Antibody Fv design against FlgD

The target was the basal-body rod modification protein FlgD from Planctomycetaceae, possibly one domain of it.

Target sequence: MAVDGIGGSSSTGGTSAVDVVDPDKVGFNGLTAESFMKLLITELQNQDPTEPLGNEQLLAQISSMRELQSNIELSDTLKAITTGQSLTQAAGLIGKEVEGQEGQQNPVAGVVERAFVRDGKSYVGIGAFELPVSAITSVQEPASV

Starting Fv, numbered sequentially along each chain: VH: DVQLQESGPSLVKPSQTLSLTCSVTGDSSKIPQWSWIRKFPGNRLEYMGYVLKSGLTNYNPSLKSRISITRDTSKNQYYLDLNSVTTEDTATYYCANIAYFYWGQGTLVTVSA VL: DIVLTQSPATLSVTPGNSVSLSCRASQSIYSSLHWYQQKSHESPRLLIKYASILHSGIPSRFSGSGSGTDFTLSINSVETEDFGMYFCQQGPQAIPTFGGGTKLEIK

The predicted pose of the binder on its target:
Amino acid sequence: MAVDGIGGSSSTGGTSAVDVVDPDKVGFNGLTAESFMKLLITELQNQDPTEPLGNEQLLAQISSMRELQSNIELSDTLKAITTGQSLTQAAGLIGKEVEGQEGQQNPVAGVVERAFVRDGKSYVGIGAFELPVSAITSVQEPASV
Amino acid sequence: DVQLQESGPSLVKPSQTLSLTCSVTGDSSKIPQWSWIRKFPGNRLEYMGYVLKSGLTNYNPSLKSRISITRDTSKNQYYLDLNSVTTEDTATYYCANIAYFYWGQGTLVTVSA
Amino acid sequence: DIVLTQSPATLSVTPGNSVSLSCRASQSIYSSLHWYQQKSHESPRLLIKYASILHSGIPSRFSGSGSGTDFTLSINSVETEDFGMYFCQQGPQAIPTFGGGTKLEIK
């Protein structure tokens, strides 16, 4: 399933009879609190009074889905904060001379001209070379012009 | 405004060591690494390696048994030594910084008996 | 090693016409592809850096495009001074590689 104009994370795992799909695609992001409450109220109003356990199961599933959504949102927020902090560190290096090494064999050094994010990691541009901020081993002011 | 000048012999005999010097003048404060690149007859370019001011090096694996790149930071000079040359090493040799896109004028070195 | 394949090997053009040169990488290099011009007995001259950024002092008739694996250098209205060799060079890793070159010659 894909609701491709709309995103959202998959609901919690396969204890539900409903297939769980990507939240960005199931319309979880498109479900407002208002429309959610309407669905819940409609379900409660149509509930067979002799079988109230259906509502408890529904509420448990909804709680699990909201907890998962909250955990996903927290994880995304932490990634954004971490990336932003790393980019801020990288931007502060512009104009500085750095040295670093990605892996064991490719030392790179020079004056940083760019800072950017690629695939969730922050990099500095040392001329045409690109070095992850995490691989920087030294920073210093460049020699005078 | 960085100036690069290669110097060294234009003729080297097989099995000897090819030794070249790169002299760097001008505003080199941003540029703590220098590389050697060669262009063969037929216009193929080959990256050879570089050295940082710190002395750390990176060499093209195809050359690593024969190549040595060193520097003298007090003279702002960088050196290429290529051991055990053959006629296949005939090329125009450039010192360069490809991270910042600086190239020297190049020096043709011919390896022949 | 990342292999850069340039095509065509030779391109004949009448001055005033426009041309495009191709460079293809064996794996993604994002936008870390640079274009050089080299005339006989001269050092390589940087034209385009980072796939699309025109280097200072280079005429605006030169432009670059592409990302990932497929890159193009375009020359609008070729002038006689544009004839020579053109090389692409990848740069995201510490060991750069060069394409085999395209010779641009007068038709």

All structures and binding effects described here were predicted by computation, and none was measured.

The first candidate combined heavy Y100L and heavy F101H, and it was far inferior to the starting design by the score. In this CDR-H3 pair, Y100 had hydrogen-bonded to the backbone of target V111 and lain against I126 and G127, while F101 had rested on target A128. The candidate could not be placed on the target with confidence. Leucine lacks the reach and hydroxyl of tyrosine, and histidine is more polar than phenylalanine, so either mutation could have been responsible. The starting design remained the parent.

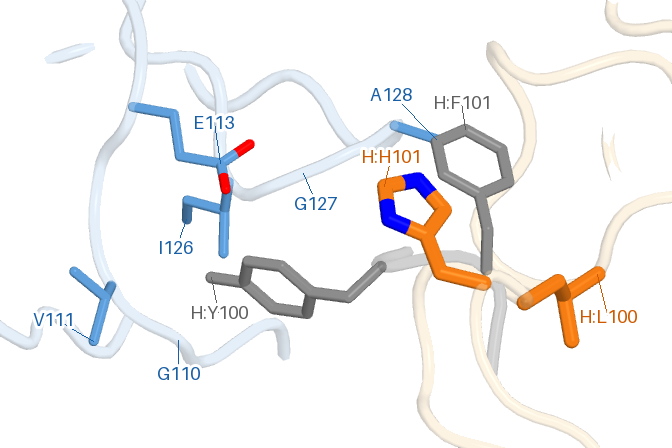
Heavy Y100L and F101H laid onto the earlier design's pose near target V111, I126, G127 and A128, with old side chains in gray, new ones in orange and target residues in blue. Dashes in these pictures mark polar contacts in a single prediction; the text counts only contacts that most of the models share.

Light P92F, in CDR-L3, was also far inferior by the score and was dropped. The proline had only grazed target E130, and the phenylalanine variant had no reliable pose. So slight a contact does not explain the drop. Proline restricts the backbone and may have been holding the loop in shape, or there may have been no room for a large ring.

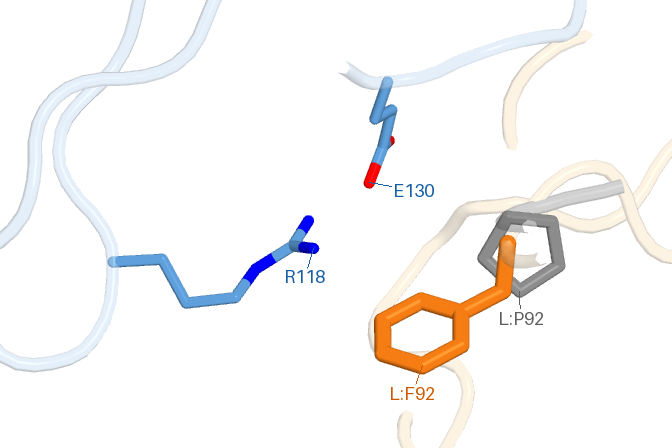
Light P92F with target R118 and E130.

Heavy N58L, in CDR-H2, scored about level with the parent. The asparagine had made hydrogen bonds to target N106 and the backbone of Q105, whereas leucine lay against N106 and P107. Elsewhere, heavy Y100 lost its bond to target V111, light S32 its bond to target E130, and light Y50 its contact with target R114. Nonpolar contact apparently could stand in for hydrogen bonding at position 58, but it brought no net gain, and N58 was kept.

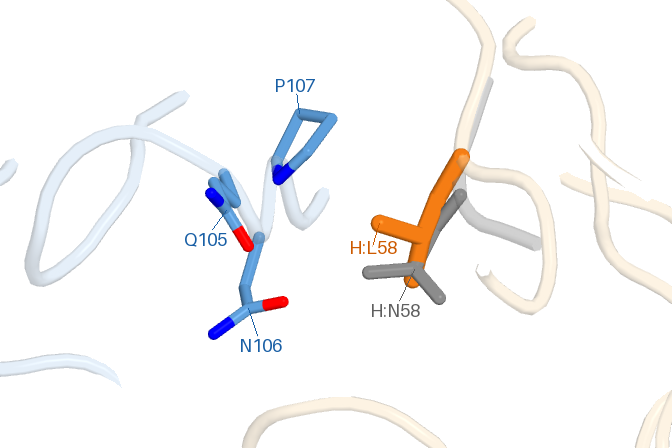
Heavy N58L with target Q105, N106 and P107.

By the score, heavy A99T was inferior to the parent and was not taken forward. This CDR-H3 alanine had sat against target F129 and formed a backbone-to-backbone hydrogen bond with target A128. With threonine, the pose became uncertain. A bond between main chains requires a close approach, which a side chain branched at its first carbon may have obstructed.

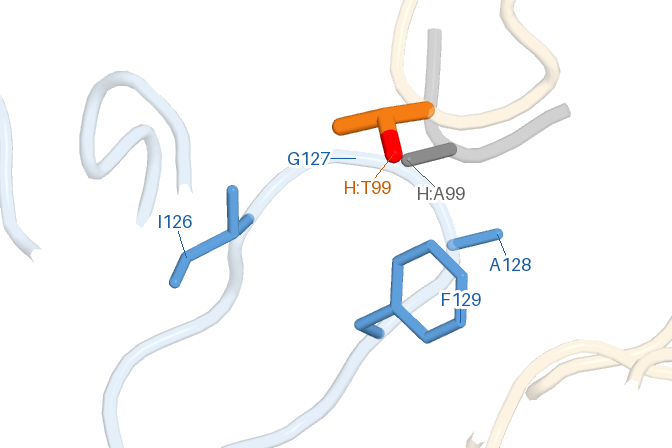
Heavy A99T with target I126, G127, A128 and F129.

Light S32L, in CDR-L1, likewise proved inferior by the score. The serine had hydrogen-bonded to target E130, and the leucine variant yielded no dependable model of the complex. Leucine offers nothing to a carboxylate, so the likely cost was replacing a hydroxyl with a purely nonpolar group beside a charged residue. The parent was unchanged.

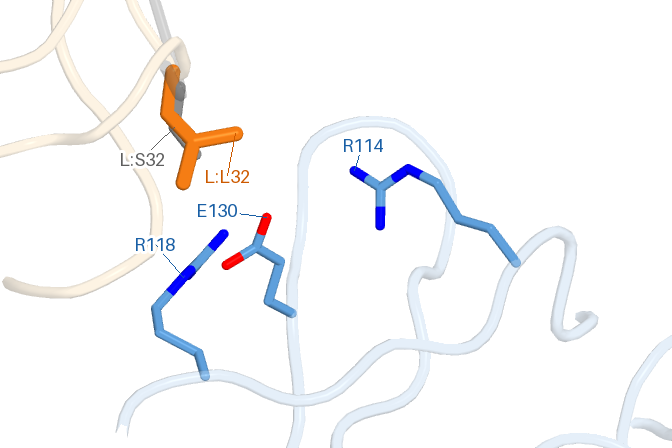
Light S32L with target R114, R118 and E130.

Heavy Y50Q, at the start of CDR-H2, was superior by the score and became the parent. The tyrosine had both leaned on target P107 and hydrogen-bonded to its backbone. Glutamine preserved the bond without the ring. Around it, heavy K53 gained a salt bridge with target E97, and the backbone of light A94 gained a hydrogen bond to target Q105, while heavy N58 lost its bond to the Q105 backbone. The slimmer side chain may have let the Fv settle differently against the target, so the benefit need not have arisen at position 50 itself.

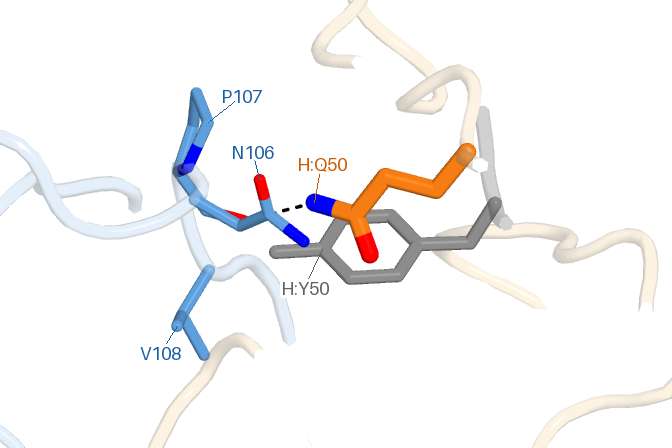
Heavy Y50Q with target N106, P107 and V108.

Heavy Y100S was far inferior to this new parent by the score and was discarded. The CDR-H3 tyrosine had still been bonded to the backbone of target V111 and in contact with G127, and with serine no pose could be trusted. Serine has a hydroxyl but holds it too close to the main chain to span the same distance. This single mutation, consistent with the earlier candidate containing Y100L, suggested that the position needed the length and flat surface of tyrosine.

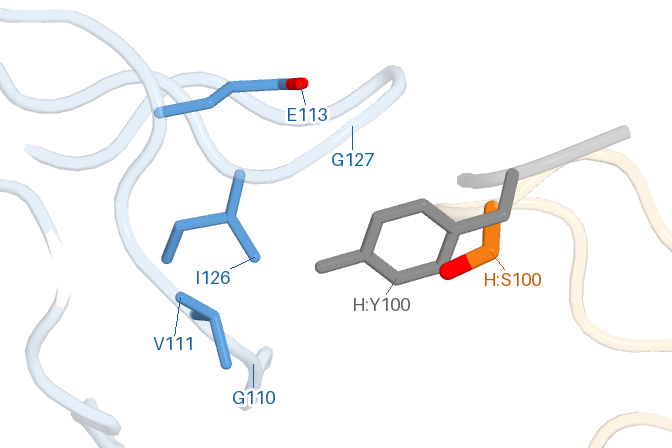
Heavy Y100S with target V111, E113, I126 and G127.

The candidate with heavy L52F came out inferior by the score, so the leucine stayed. From CDR-H2, L52 had nestled against E99, P107 and A109, all in strands of the target. The phenylalanine variant lacked a convincing pose. Both side chains are hydrophobic, which pointed to shape as the problem: a larger, rigid ring probably fitted this patch less well.

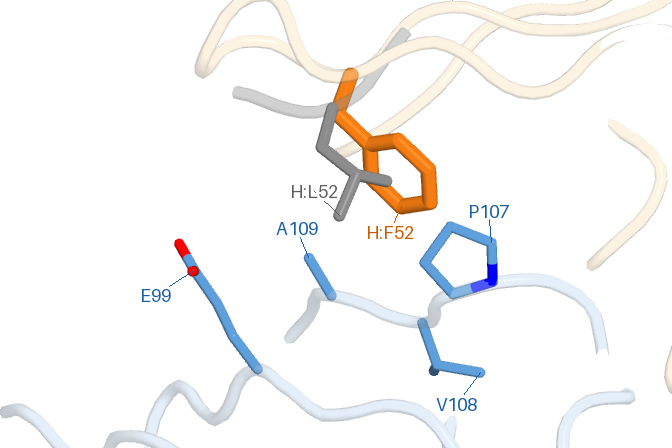
Heavy L52F with target E99, P107, V108 and A109.

Light I95G, in CDR-L3, left the score essentially unchanged. Isoleucine had only brushed target N106, and glycine did the same, although neighboring light A94 lost its backbone bond to target Q105. That the whole side chain could go with so little effect suggested that it contributed little in this parent. The mutation was not adopted.

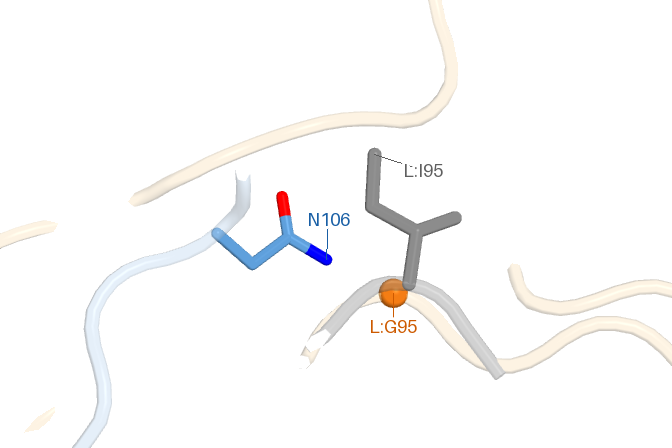
Light I95G with target N106.

With heavy P32Y, in CDR-H1, the design was far superior by the score, and this candidate became the parent. Proline had touched only target A109 and G110. Tyrosine covered those two, extended to E97 and V111, and hydrogen-bonded to E97. Heavy Y100 also gained a hydrogen bond and close contact with target E113, while heavy K53 gave up its salt bridge with E97. Small residues such as alanine and glycine leave a strand's surface open to a flat ring, and tyrosine probably did well by covering that surface while delivering its hydroxyl to a nearby carboxylate.

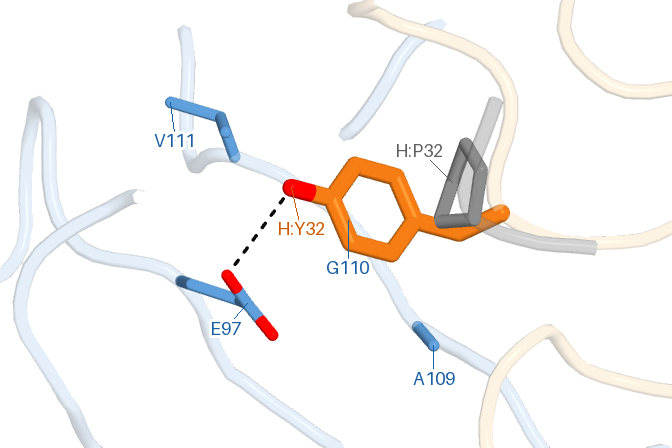
Heavy P32Y with target E97, A109, G110 and V111.

The pair light S32Y and light G91S was superior by the score, and both mutations were carried into a new parent. Neither position had held a consistent target contact in the preceding one. In CDR-L1, Y32 now hydrogen-bonded to target R114 and E130 and lay against A128 and E130. In CDR-L3, S91 touched target A128 and bonded to its backbone. Heavy Q33 gained a bond to the backbone of target P107 as heavy Q50 lost that bond and its contact with N106. Heavy L56 also came away from P107, and light A94 met target F129.

Unlike the leucine tried earlier at light position 32, tyrosine offered a hydroxyl to the charged residues as well as bulk, which may explain the difference. The two mutations were not tested separately, however, so neither could be given the credit.

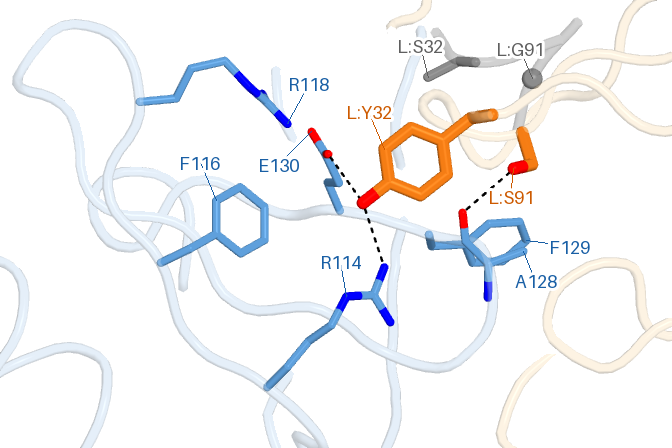
Light S32Y and G91S with target R114, A128, F129 and E130.

Light Q93R, in CDR-L3, was neither superior nor inferior by the score and was not retained. The glutamine had made only glancing contact with target Q105, N106 and F129, whereas arginine formed a salt bridge with target E102. A charge pair at the edge of an interface often gains little, because both partners give up water and the long side chain loses freedom, and that may have been the case here.

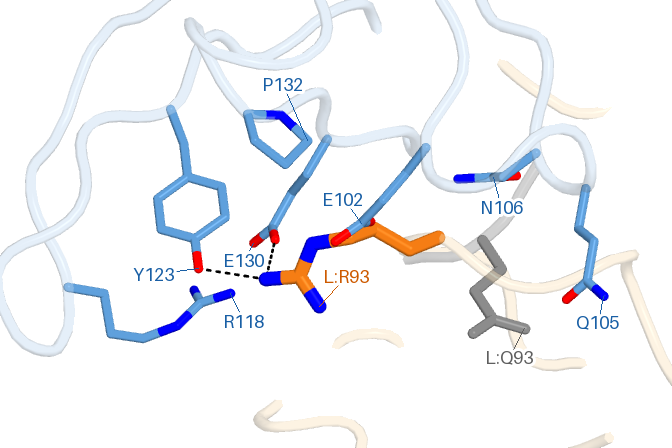
Light Q93R with target E102, Q105 and N106.

The score for heavy I98Q, in CDR-H3, was comparable to the parent's. Glutamine rested on target F129 as isoleucine had, presumably through the nonpolar part of its side chain. In the other chain, light Y32 lost contact with target A128, and light Y50 lost its bonds to the backbone of target G127 and A128. The contacts did not explain why these losses had so little effect. I98 was kept.

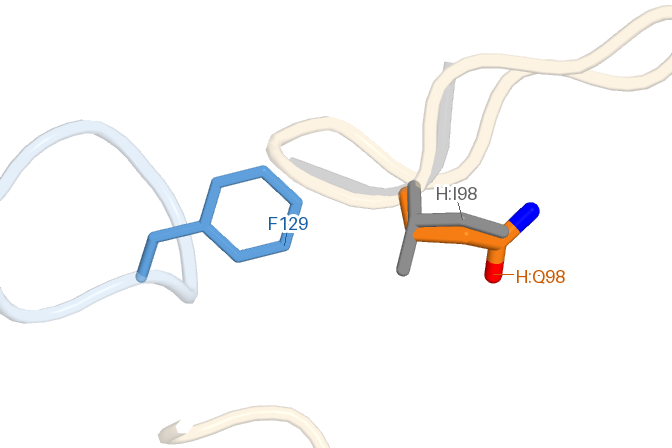
Heavy I98Q with target F129.

Light S91Y was far inferior by the score, and the parent stood. The CDR-L3 serine had touched target A128 and hydrogen-bonded to its backbone. Tyrosine lay against A128 and F129 but made no such bond. Heavy Q50, L56 and N58 picked up contacts around target N106 and P107, but heavy Y32 lost its bond to target E97, heavy Q33 its bond to the P107 backbone, and light Y30 its contact with target R118. A large ring where glycine and serine had fitted probably shifted the Fv enough to disturb contacts on both chains.

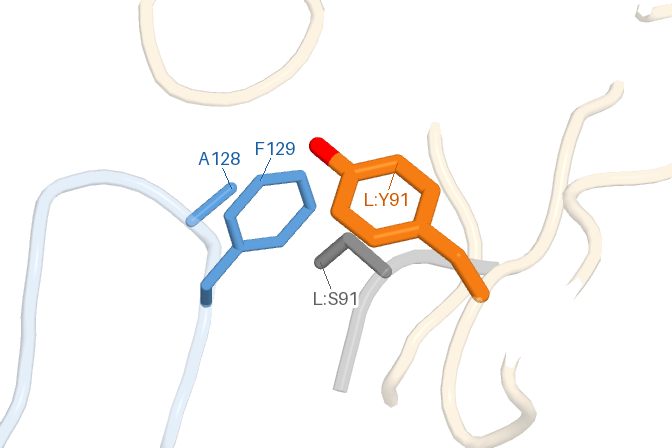
Light S91Y with target A128 and F129.

The best design overall carried heavy P32Y and Y50Q together with light S32Y and G91S. It was far superior to the starting design by the score, and its interface was predicted with confidence.

Final Fv: VH: DVQLQESGPSLVKPSQTLSLTCSVTGDSSKIYQWSWIRKFPGNRLEYMGQVLKSGLTNYNPSLKSRISITRDTSKNQYYLDLNSVTTEDTATYYCANIAYFYWGQGTLVTVSA VL: DIVLTQSPATLSVTPGNSVSLSCRASQSIYSYLHWYQQKSHESPRLLIKYASILHSGIPSRFSGSGSGTDFTLSINSVETEDFGMYFCQQSPQAIPTFGGGTKLEIK

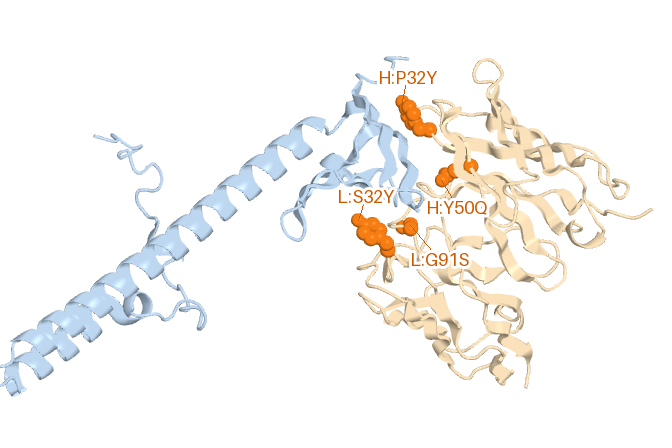
The whole final complex, with the target in pale blue, the binder in pale orange and the side chains that differ from the start as orange spheres.

Taken together, the predictions favored tyrosines where a ring could lie on the target while its hydroxyl reached a charged residue. In the final model, heavy Y32 covered target A109 to V111 and bonded to E97. Heavy Y100 lay on target G127 and bonded to E113, which also formed a salt bridge with heavy K30. Light Y32, introduced together with S91, bonded to target R114 and E130.

Around target G127, A128 and F129, the models favored a close approach with hydrogen bonds to the backbone, made by small residues at heavy A99 and light S91 and by the tyrosines at light 50 and heavy 100. Along target P107 to A109, they favored leucine at heavy 52, backbone bonds from heavy Q33, and glutamine over tyrosine at heavy 50. Heavy 58 and 98 and light 93 and 95 each tolerated the one substitution tried, without gain.

The predictions argued against adding bulk at heavy 52, heavy 99 or light 91, replacing light P92 with a large ring, putting leucine at light 32, and shortening heavy Y100. An extra salt bridge at the edge of the site gave no predicted advantage.